A binder at this site has to cover a mostly helical surface on which aromatic and aliphatic side chains lie among charged and polar ones. Burying the first kind is generally favorable, while burying the second costs hydration that new interactions must repay. The target is a WGR domain-containing protein from Agaricales, possibly a single domain of it, and the binder is a 126-residue nanobody. All structures and outcomes here come from computational prediction and assessment of the interface, not from measurement.

Target sequence: MSSTKRSTKSGPKSRYQIIKDGWGSRTNFQYSYGLKMTPEDIEEGNRILEAFEEQEKLEWEEANKNK

Starting nanobody: QVQLQESGGGLVMTGGSLRLSCAVSGRTFSNYYIAWFRQAPGKEREFVSGMLLVIDKTYSADSVKDRFTISRDKTKNTVYLQMNSLKPEDTAVYYCAAGRLNKKPFPEGPEEYDYWGQGTQVTVSS

The predicted pose of the binder on its target:
């Protein structure tokens, strides 16, 4: 790839991409953490996903500091 | 930028109890795993008990799950290990460790943990 090729990714991974890349589906994500698909456990899963989103944002910012 | 300091170790008789504390300072994110490991002389560090702080979910090695309980005090940024029914084979240096969130939901390997305390000695006499 030429040095002028921009990243195909314009920002940090979305929640959908995080789930897809790591677990394939929201259900698989939930079960890996011992969570069910009840409303309460979905909210717990959302807190974990918020933490992953913050981590992705920081990693993306670090990776783009050198551009 | 996380600093960990263990305390509460000491000498205790078989069958006794001890509570270890891990004071966490620096960045105070609920995005970390905090875990206790232990290392006896001549052995590798082994996982004892951990907590996924973001949802307060705990996990423990089978060998201690009926005797040891991990907990935390959110207001003090402190994690505890309550150790009951202590045995001589529990004698070790106990370490507190912190790791970033990762896709392995309940990491038990020492390589999953980025920050380590200095350790506190626990000695259980027969």
């Amino acid at each position: 790839m030429s040095s002028t090729k921009r990243s195909t990714k314009s920002g940090p991974k979305s929640r959908y991409q995080i789930i897809k890349d790591g677990w394939g589906s929201r259900t698989n994500f939930q079960y890996s953490y011992g969570l069910k698909m009840t409303p309460e456990d979905i909210e717990e899963g959302n807190r974990i996903l918020e933490a992953f989103e913050e981590q992705e944002k920081l990693e993306w910012e670090e990776a783009n500091k050198n551009k | 930028q996380v600093q960990l300091q263990e305390s509460g170790g000491g000498l205790v008789m078989t069958g006794g109890s001890l509570r270890l504390s891990c004071a966490v300072s620096g960045r105070t994110f609920s995005n970390y795993y905090i875990a206790w490991f232990r290392q006896a002389p001549g052995k590798e560090r082994e996982f004892v008990s951990g907590m996924l702080l973001v949802i307060d979910k705990t996990y423990s090695a089978d060998s201690v799950k009926d005797r040891f309980t991990i907990s935390r005090d959110k207001t003090k940024n402190t994690v505890y290990l309550q150790m009951n029914s202590l045995k001589p084979e529990d004698t070790a240096v106990y370490y507190c460790a912190a790791g970033r969130l990762n896709k392995k939901p309940f990491p038990e390997g020492p390589e999953e943990y980025d920050y380590w305390g200095q350790g506190t000695q626990v000695t259980v006499s027969s």

Numbering is sequential along each chain and follows no antibody scheme. At the start, the binder's CDR2 residues Leu52, Val54 and Ile55 gather around target Ile48. In CDR3, Leu101 lies against target Ala51 and Phe52, Lys103 against Gly22 and Trp23, and Pro105 and Phe106 against Tyr33. Both chains have a Tyr33. Replacements are always in the binder, and each design is compared with the running best, initially the starting nanobody.

## Design 1: L101V/F106L

Under L101V/F106L, the interface is predicted to become much weaker. In CDR3, Leu101 originally packs against target Ala51 and Phe52 and hydrogen-bonds through its backbone to Gln55, while Phe106 rests on target Tyr33. The variant has no reliable pose. Both replacements keep hydrophobic character but shrink the side chain, which may leave gaps, though their effects cannot be separated.

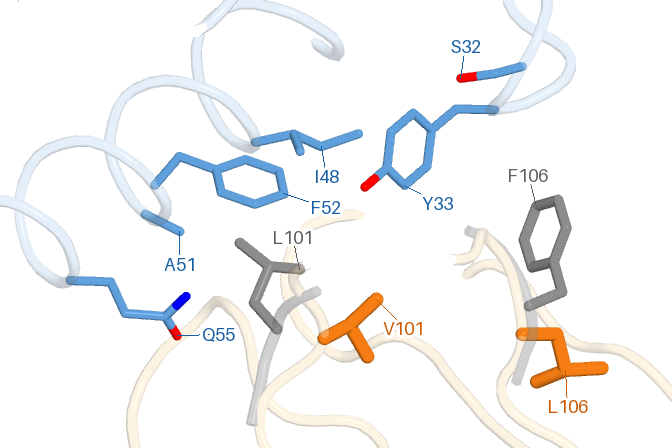
L101V/F106L is laid onto the earlier pose near target Tyr33, Ala51, Phe52 and Gln55, with old side chains gray, new ones orange and target residues blue. Here and below, any dashes link polar atoms that lie close in one sampled model; only those that persist from model to model count as bonds in the text.

## Design 2: Y33K

The predicted binding call for Y33K is a large loss. The binder's Tyr33, in CDR1, only grazes the target's Tyr33, yet with lysine the complex cannot be placed with confidence. So light a contact does not explain the result. The tyrosine may instead support neighboring binding loops in a way that a flexible, charged chain cannot.

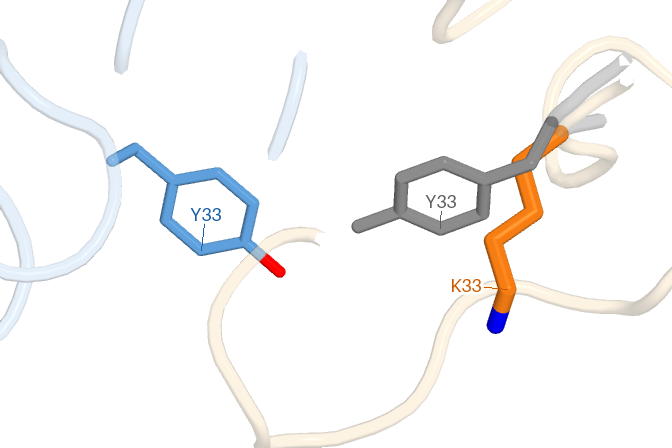
Binder replacement Y33K is shown beside target Tyr33.

## Design 3: Y33F

For Y33F, predicted binding is down. Phenylalanine keeps the ring and lacks only the hydroxyl, but the faint contact with target Tyr33 gives way to no consistent contact at all. The loss is smaller than with lysine, suggesting that both the ring and its hydroxyl contribute.

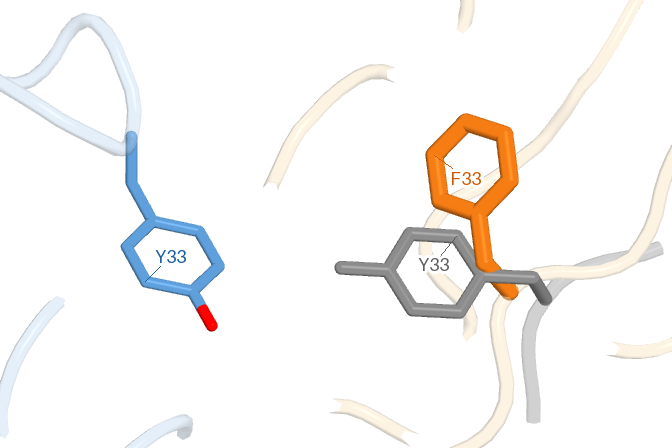
Binder replacement Y33F is shown with target Tyr33.

## Design 4: R100K

Per the model, binding after R100K stays about level with the running best. Arg100 in CDR3 brushes target Gln55 and Glu59, whereas lysine brushes only Gln55. The positive charge is conserved and the contacts are marginal, which plausibly accounts for the tolerance. The running best keeps arginine.

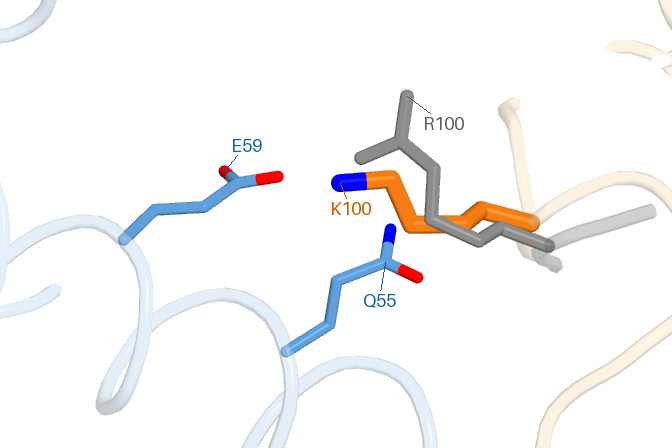
R100K is shown near target Gln55 and Glu59.

## Design 5: K103D/P105R

With K103D/P105R, the modelled interface becomes weaker. Lys103 packs on target Gly22 and Trp23, close to the like charge of target Lys13. Aspartate removes that pairing but keeps only the Trp23 contact. Arg105 retains proline's contact with target Ser32 and loses the one with Tyr33.

Binder Lys104 gains a backbone hydrogen bond to target Tyr33, but Phe106 no longer packs there. The lost packing around this ring may outweigh any electrostatic relief.

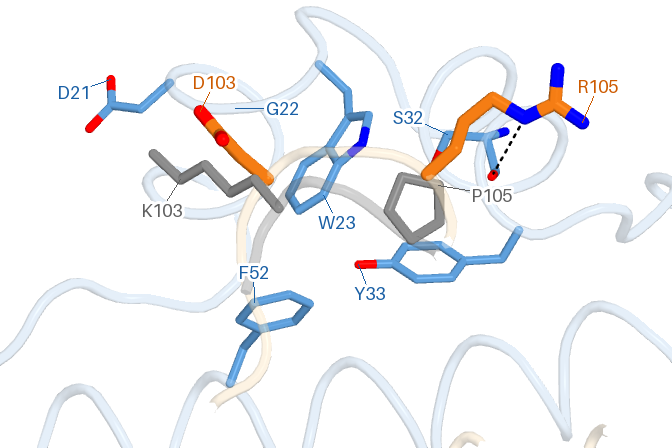
K103D/P105R is shown with target Gly22, Trp23, Ser32 and Tyr33.

## Design 6: R100Y/N102V

The computed call for R100Y/N102V is a loss. Tyr100 skims target Gln55 but lacks arginine's light contact with Glu59. Val102 preserves the hydrogen bond that Asn102 makes to target Tyr33, as a backbone interaction allows. Binder Phe106, though unchanged, loses its packing on that tyrosine, so one or both replacements may shift CDR3.

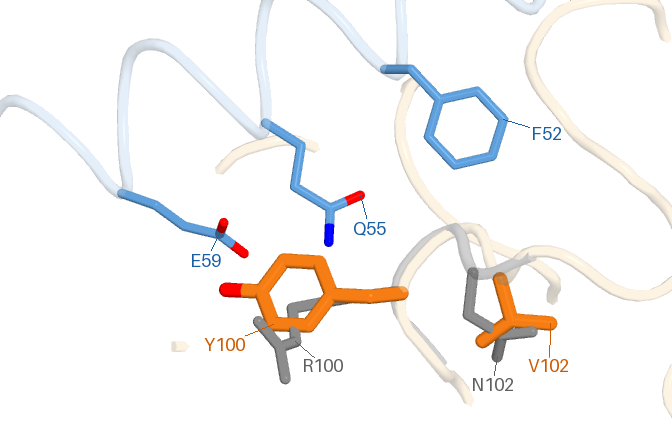
R100Y/N102V is shown near target Phe52, Gln55 and Glu59.

## Design 7: N31S/L52Y

The prediction for N31S/L52Y is that binding is sharply down. Asn31 in CDR1 has only glancing contact with target Ala51 and Glu54, while Leu52 in CDR2 packs against target Tyr33 and Ile48. No dependable pose remains after the change. Crowding by the larger tyrosine is a reasonable explanation, although the serine may contribute.

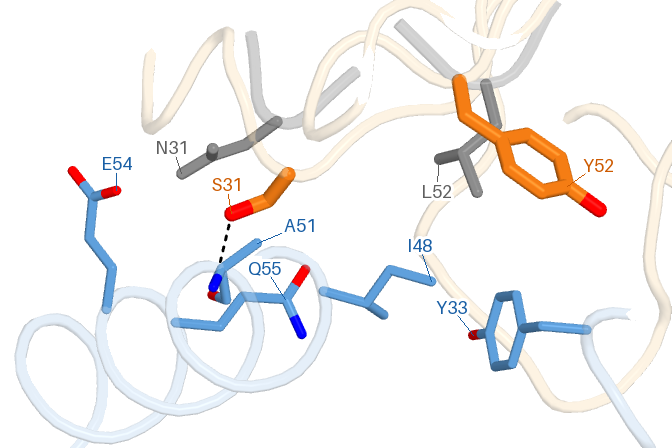
N31S/L52Y is shown with target Tyr33, Ile48, Ala51 and Glu54.

## Design 8: Y33L/F106N

In the model, binding after Y33L/F106N moves downward, and the pose is uncertain. Both original binder rings meet target Tyr33, the CDR1 tyrosine lightly and Phe106 by packing. Leucine is not aromatic, and asparagine is small and polar, so either could deprive the target ring of a suitable neighbor.

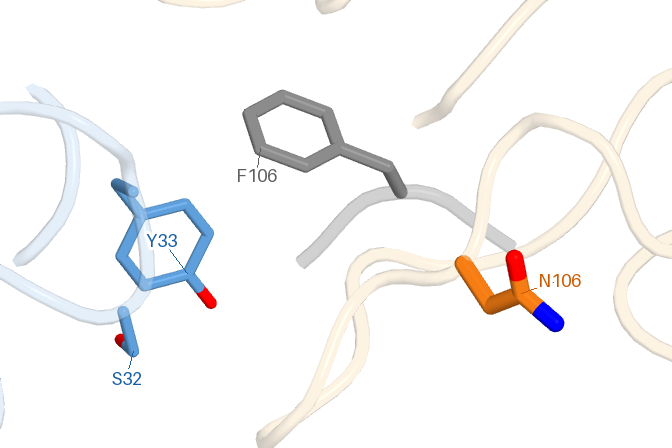
The F106N replacement is shown beside target Ser32 and Tyr33.

## Design 9: R27L/L101I

Under R27L/L101I, the interface is expected to be about as strong as before. Arg27 in CDR1 scarcely reaches target Leu58, and Leu27 makes no persistent contact. Ile101 reproduces leucine's packing on target Ala51 and Phe52 and its backbone hydrogen bond to Gln55. An aliphatic side chain of the same volume apparently fits despite different branching. Neither replacement is carried forward.

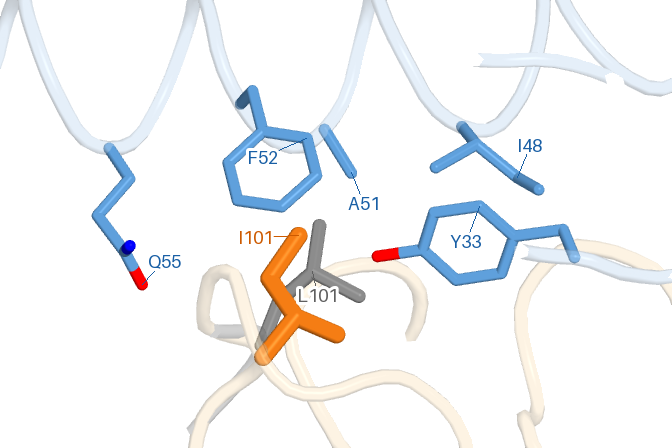
L101I is shown against target Ala51, Phe52 and Gln55.

## Design 10: I55N

The binding call for I55N is a large predicted loss. Ile55 in CDR2 packs against target Glu44, Arg47 and Ile48, and the asparagine variant finds no well-defined pose. Although some of these partners are charged, their side chains also offer hydrocarbon surface. An amide probably covers that surface and Ile48 poorly while paying to shed water.

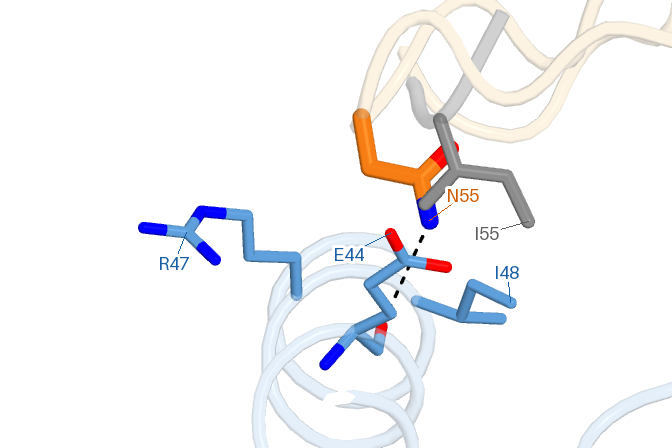
I55N is shown near target Glu44, Arg47 and Ile48.

## Design 11: L101W/N102V

For L101W/N102V, computed binding is far down. With the pose unresolved, neither Leu101's contacts with target Ala51, Phe52 and Gln55 nor Asn102's backbone bond to target Tyr33 can be confirmed. Val102 is compatible with a bound pose in design 6, so the bulky tryptophan is the likelier cause, though it is not tested alone.

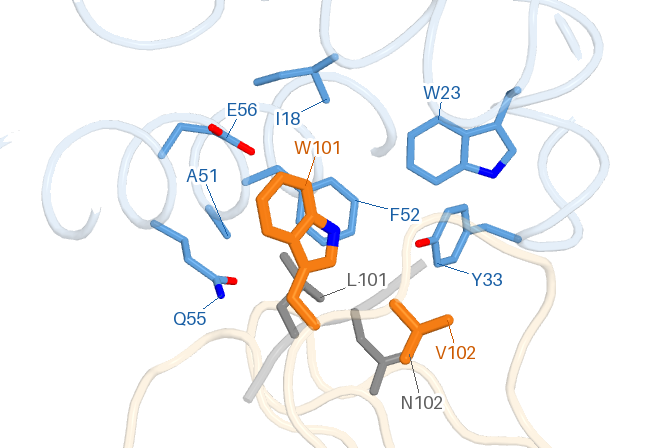
L101W/N102V is shown among target Trp23, Tyr33, Ala51, Phe52 and Gln55.

## Design 12: L101D

Per the model, binding after L101D falls steeply from the running best. Leucine's packing on target Ala51 and Phe52 and its backbone bond to Gln55 give way to an unreliable pose. Aspartate would put a carboxylate against nonpolar surface, where it is costly to bury. Together with the earlier variants, this suggests that position 101 needs a hydrophobic side chain of about leucine's size.

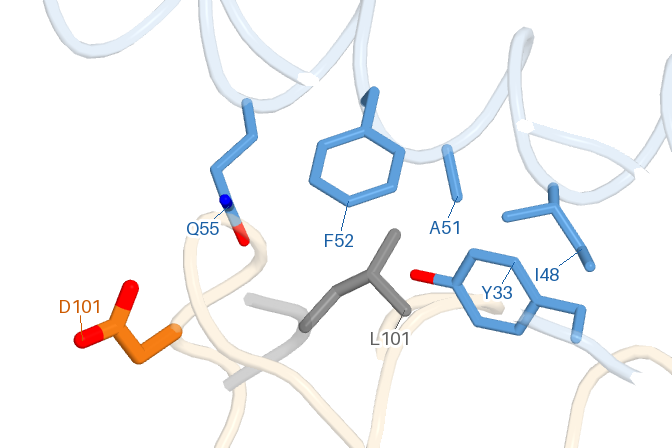
L101D is laid onto the earlier pose beside target Ala51, Phe52 and Gln55.

## Design 13: T28N/I55V

With T28N/I55V, the interface is predicted to become stronger. Thr28 in CDR1 has no stable contact, whereas Asn28 packs on target Leu58. Val55 still packs on target Glu44 and Ile48, but both it and binder Val54 lose contact with Arg47. Binder Lys57 gains a salt bridge with target Glu44.

Unlike asparagine at position 55, valine preserves nonpolar packing, and its smaller size may let CDR2 settle differently. The gain belongs to the pair, and this design becomes the running best.

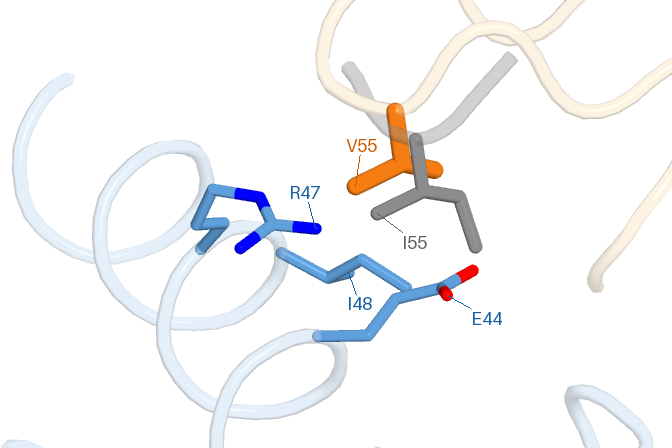
I55V is shown with target Glu44, Arg47 and Ile48.

## Design 14: F106I

The modelled call for F106I is a large loss. Phe106 packs on target Tyr33, while isoleucine holds no steady contact with the target. This replacement is made alone, and it suggests that hydrophobicity is insufficient here. A short, branched chain probably lacks the reach and flat face of the ring.

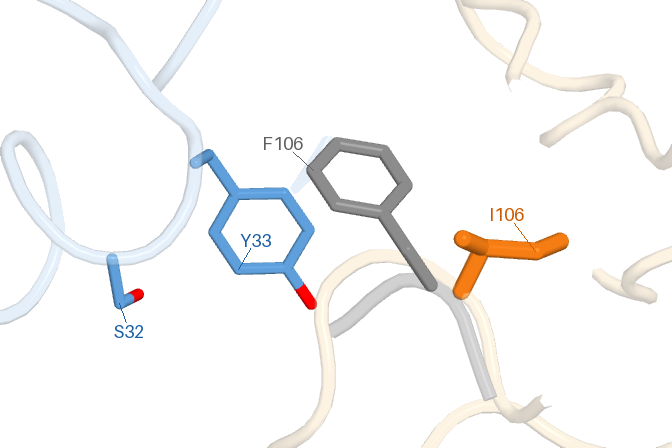
F106I is shown beside target Ser32 and Tyr33.

## Design 15: K103P

For K103P, predicted binding is up. In the running best, Lys103 packs only on target Gly22. Proline packs on both Gly22 and Trp23 and adds a backbone hydrogen bond to Trp23, presumably through its carbonyl, since it has no amide hydrogen. Its ring suits an aromatic neighbor and may hold CDR3 in a favorable shape. K103P joins T28N/I55V in the running best.

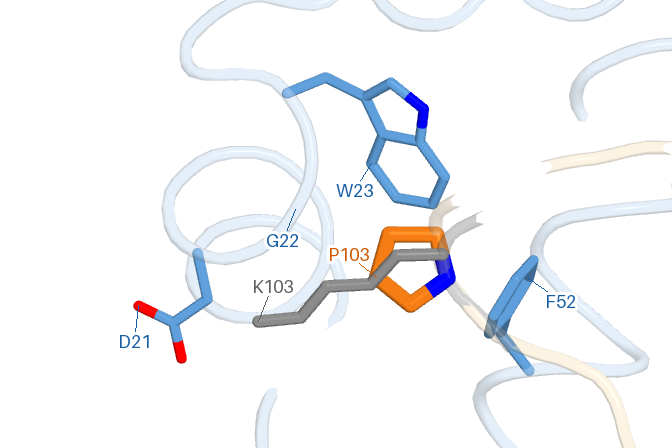
K103P is shown near target Asp21, Gly22, Trp23 and Phe52.

## Design 16: N31L/N102S

According to the model, binding after N31L/N102S moves upward. Asn31 by now packs on target Ala51, and leucine extends that contact to Glu54 and Gln55, probably along their hydrocarbon portions. Asn102 only grazes target Tyr33 and Phe52 at this stage, and serine touches these and Trp23 just as lightly. The clearer change in contacts is at position 31, but neither replacement is isolated. Both enter the running best.

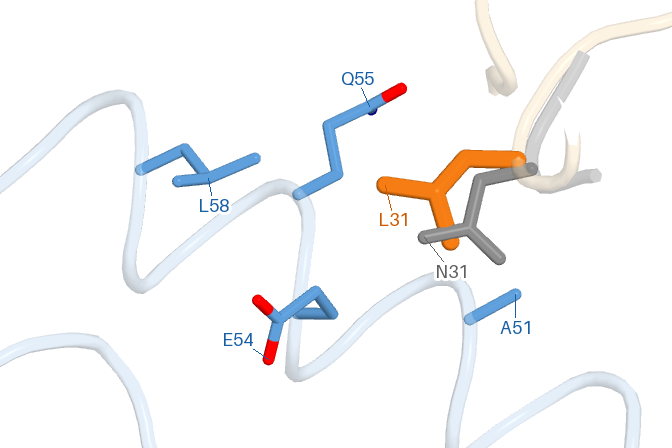
N31L is shown against target Ala51, Glu54, Gln55 and Leu58.

## Design 17: F106M

Under F106M, the computed interface becomes weaker. Methionine does not maintain phenylalanine's packing on target Tyr33 or any other steady contact. Binder Lys104 gains a backbone hydrogen bond to that tyrosine, which seems insufficient compensation. As with isoleucine, a nonpolar chain appears unable to stand in for the ring, and Phe106 is retained.

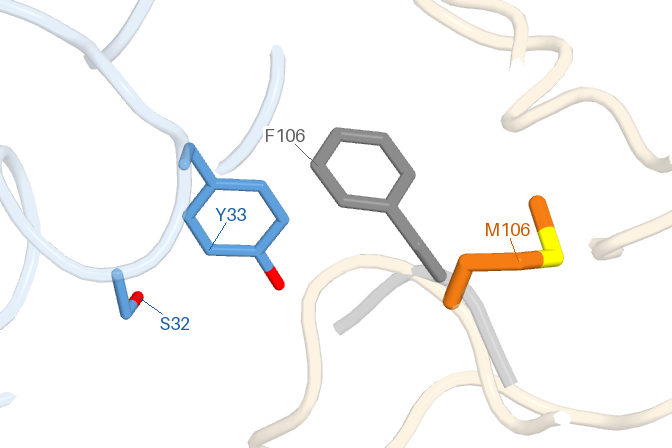
F106M is shown with target Ser32 and Tyr33.

## The resulting nanobody

The best overall is design 16, which carries T28N/N31L/I55V/N102S/K103P. It has a confidently modelled interface and is predicted to bind much more strongly than the starting nanobody.

Final sequence: QVQLQESGGGLVMTGGSLRLSCAVSGRNFSLYYIAWFRQAPGKEREFVSGMLLVVDKTYSADSVKDRFTISRDKTKNTVYLQMNSLKPEDTAVYYCAAGRLSPKPFPEGPEEYDYWGQGTQVTVSS

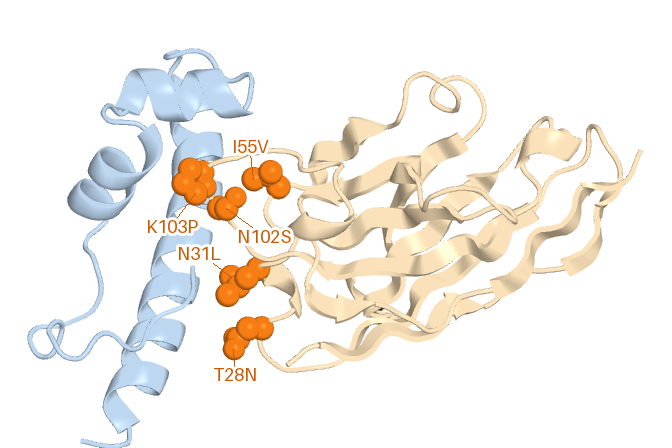
The whole final complex is shown with the target pale blue, the binder pale orange and side chains that differ from the start as orange spheres.

## What this target favors

The predictions favor closely fitted nonpolar contacts over target Tyr33, Ile48, Ala51 and Phe52. Binder position 101 suits leucine or isoleucine, with a backbone hydrogen bond to target Gln55. Position 106 favors phenylalanine against target Tyr33, alongside Pro105. Binder Leu52, Val54 and a small aliphatic residue at 55 cover target Ile48. The binder's own Tyr33 is best retained despite its slight contact.

Around this core, the models favor proline at 103 against target Gly22 and Trp23. Asn28 on target Leu58 and Leu31 along Ala51, Glu54 and Gln55 extend the interface, although each arrives with a second replacement. Charge is accommodated where it has a partner, with binder Lys57 bridging to target Glu44 and Arg100 to Glu59 in the final model.

The predictions argue against aspartate at binder position 101, asparagine at 55, lysine or phenylalanine at 33, and nonaromatic side chains at 106. Less certainly, because the evidence comes from paired replacements, they also disfavor valine or tryptophan at 101, tyrosine at 52 and arginine at 105.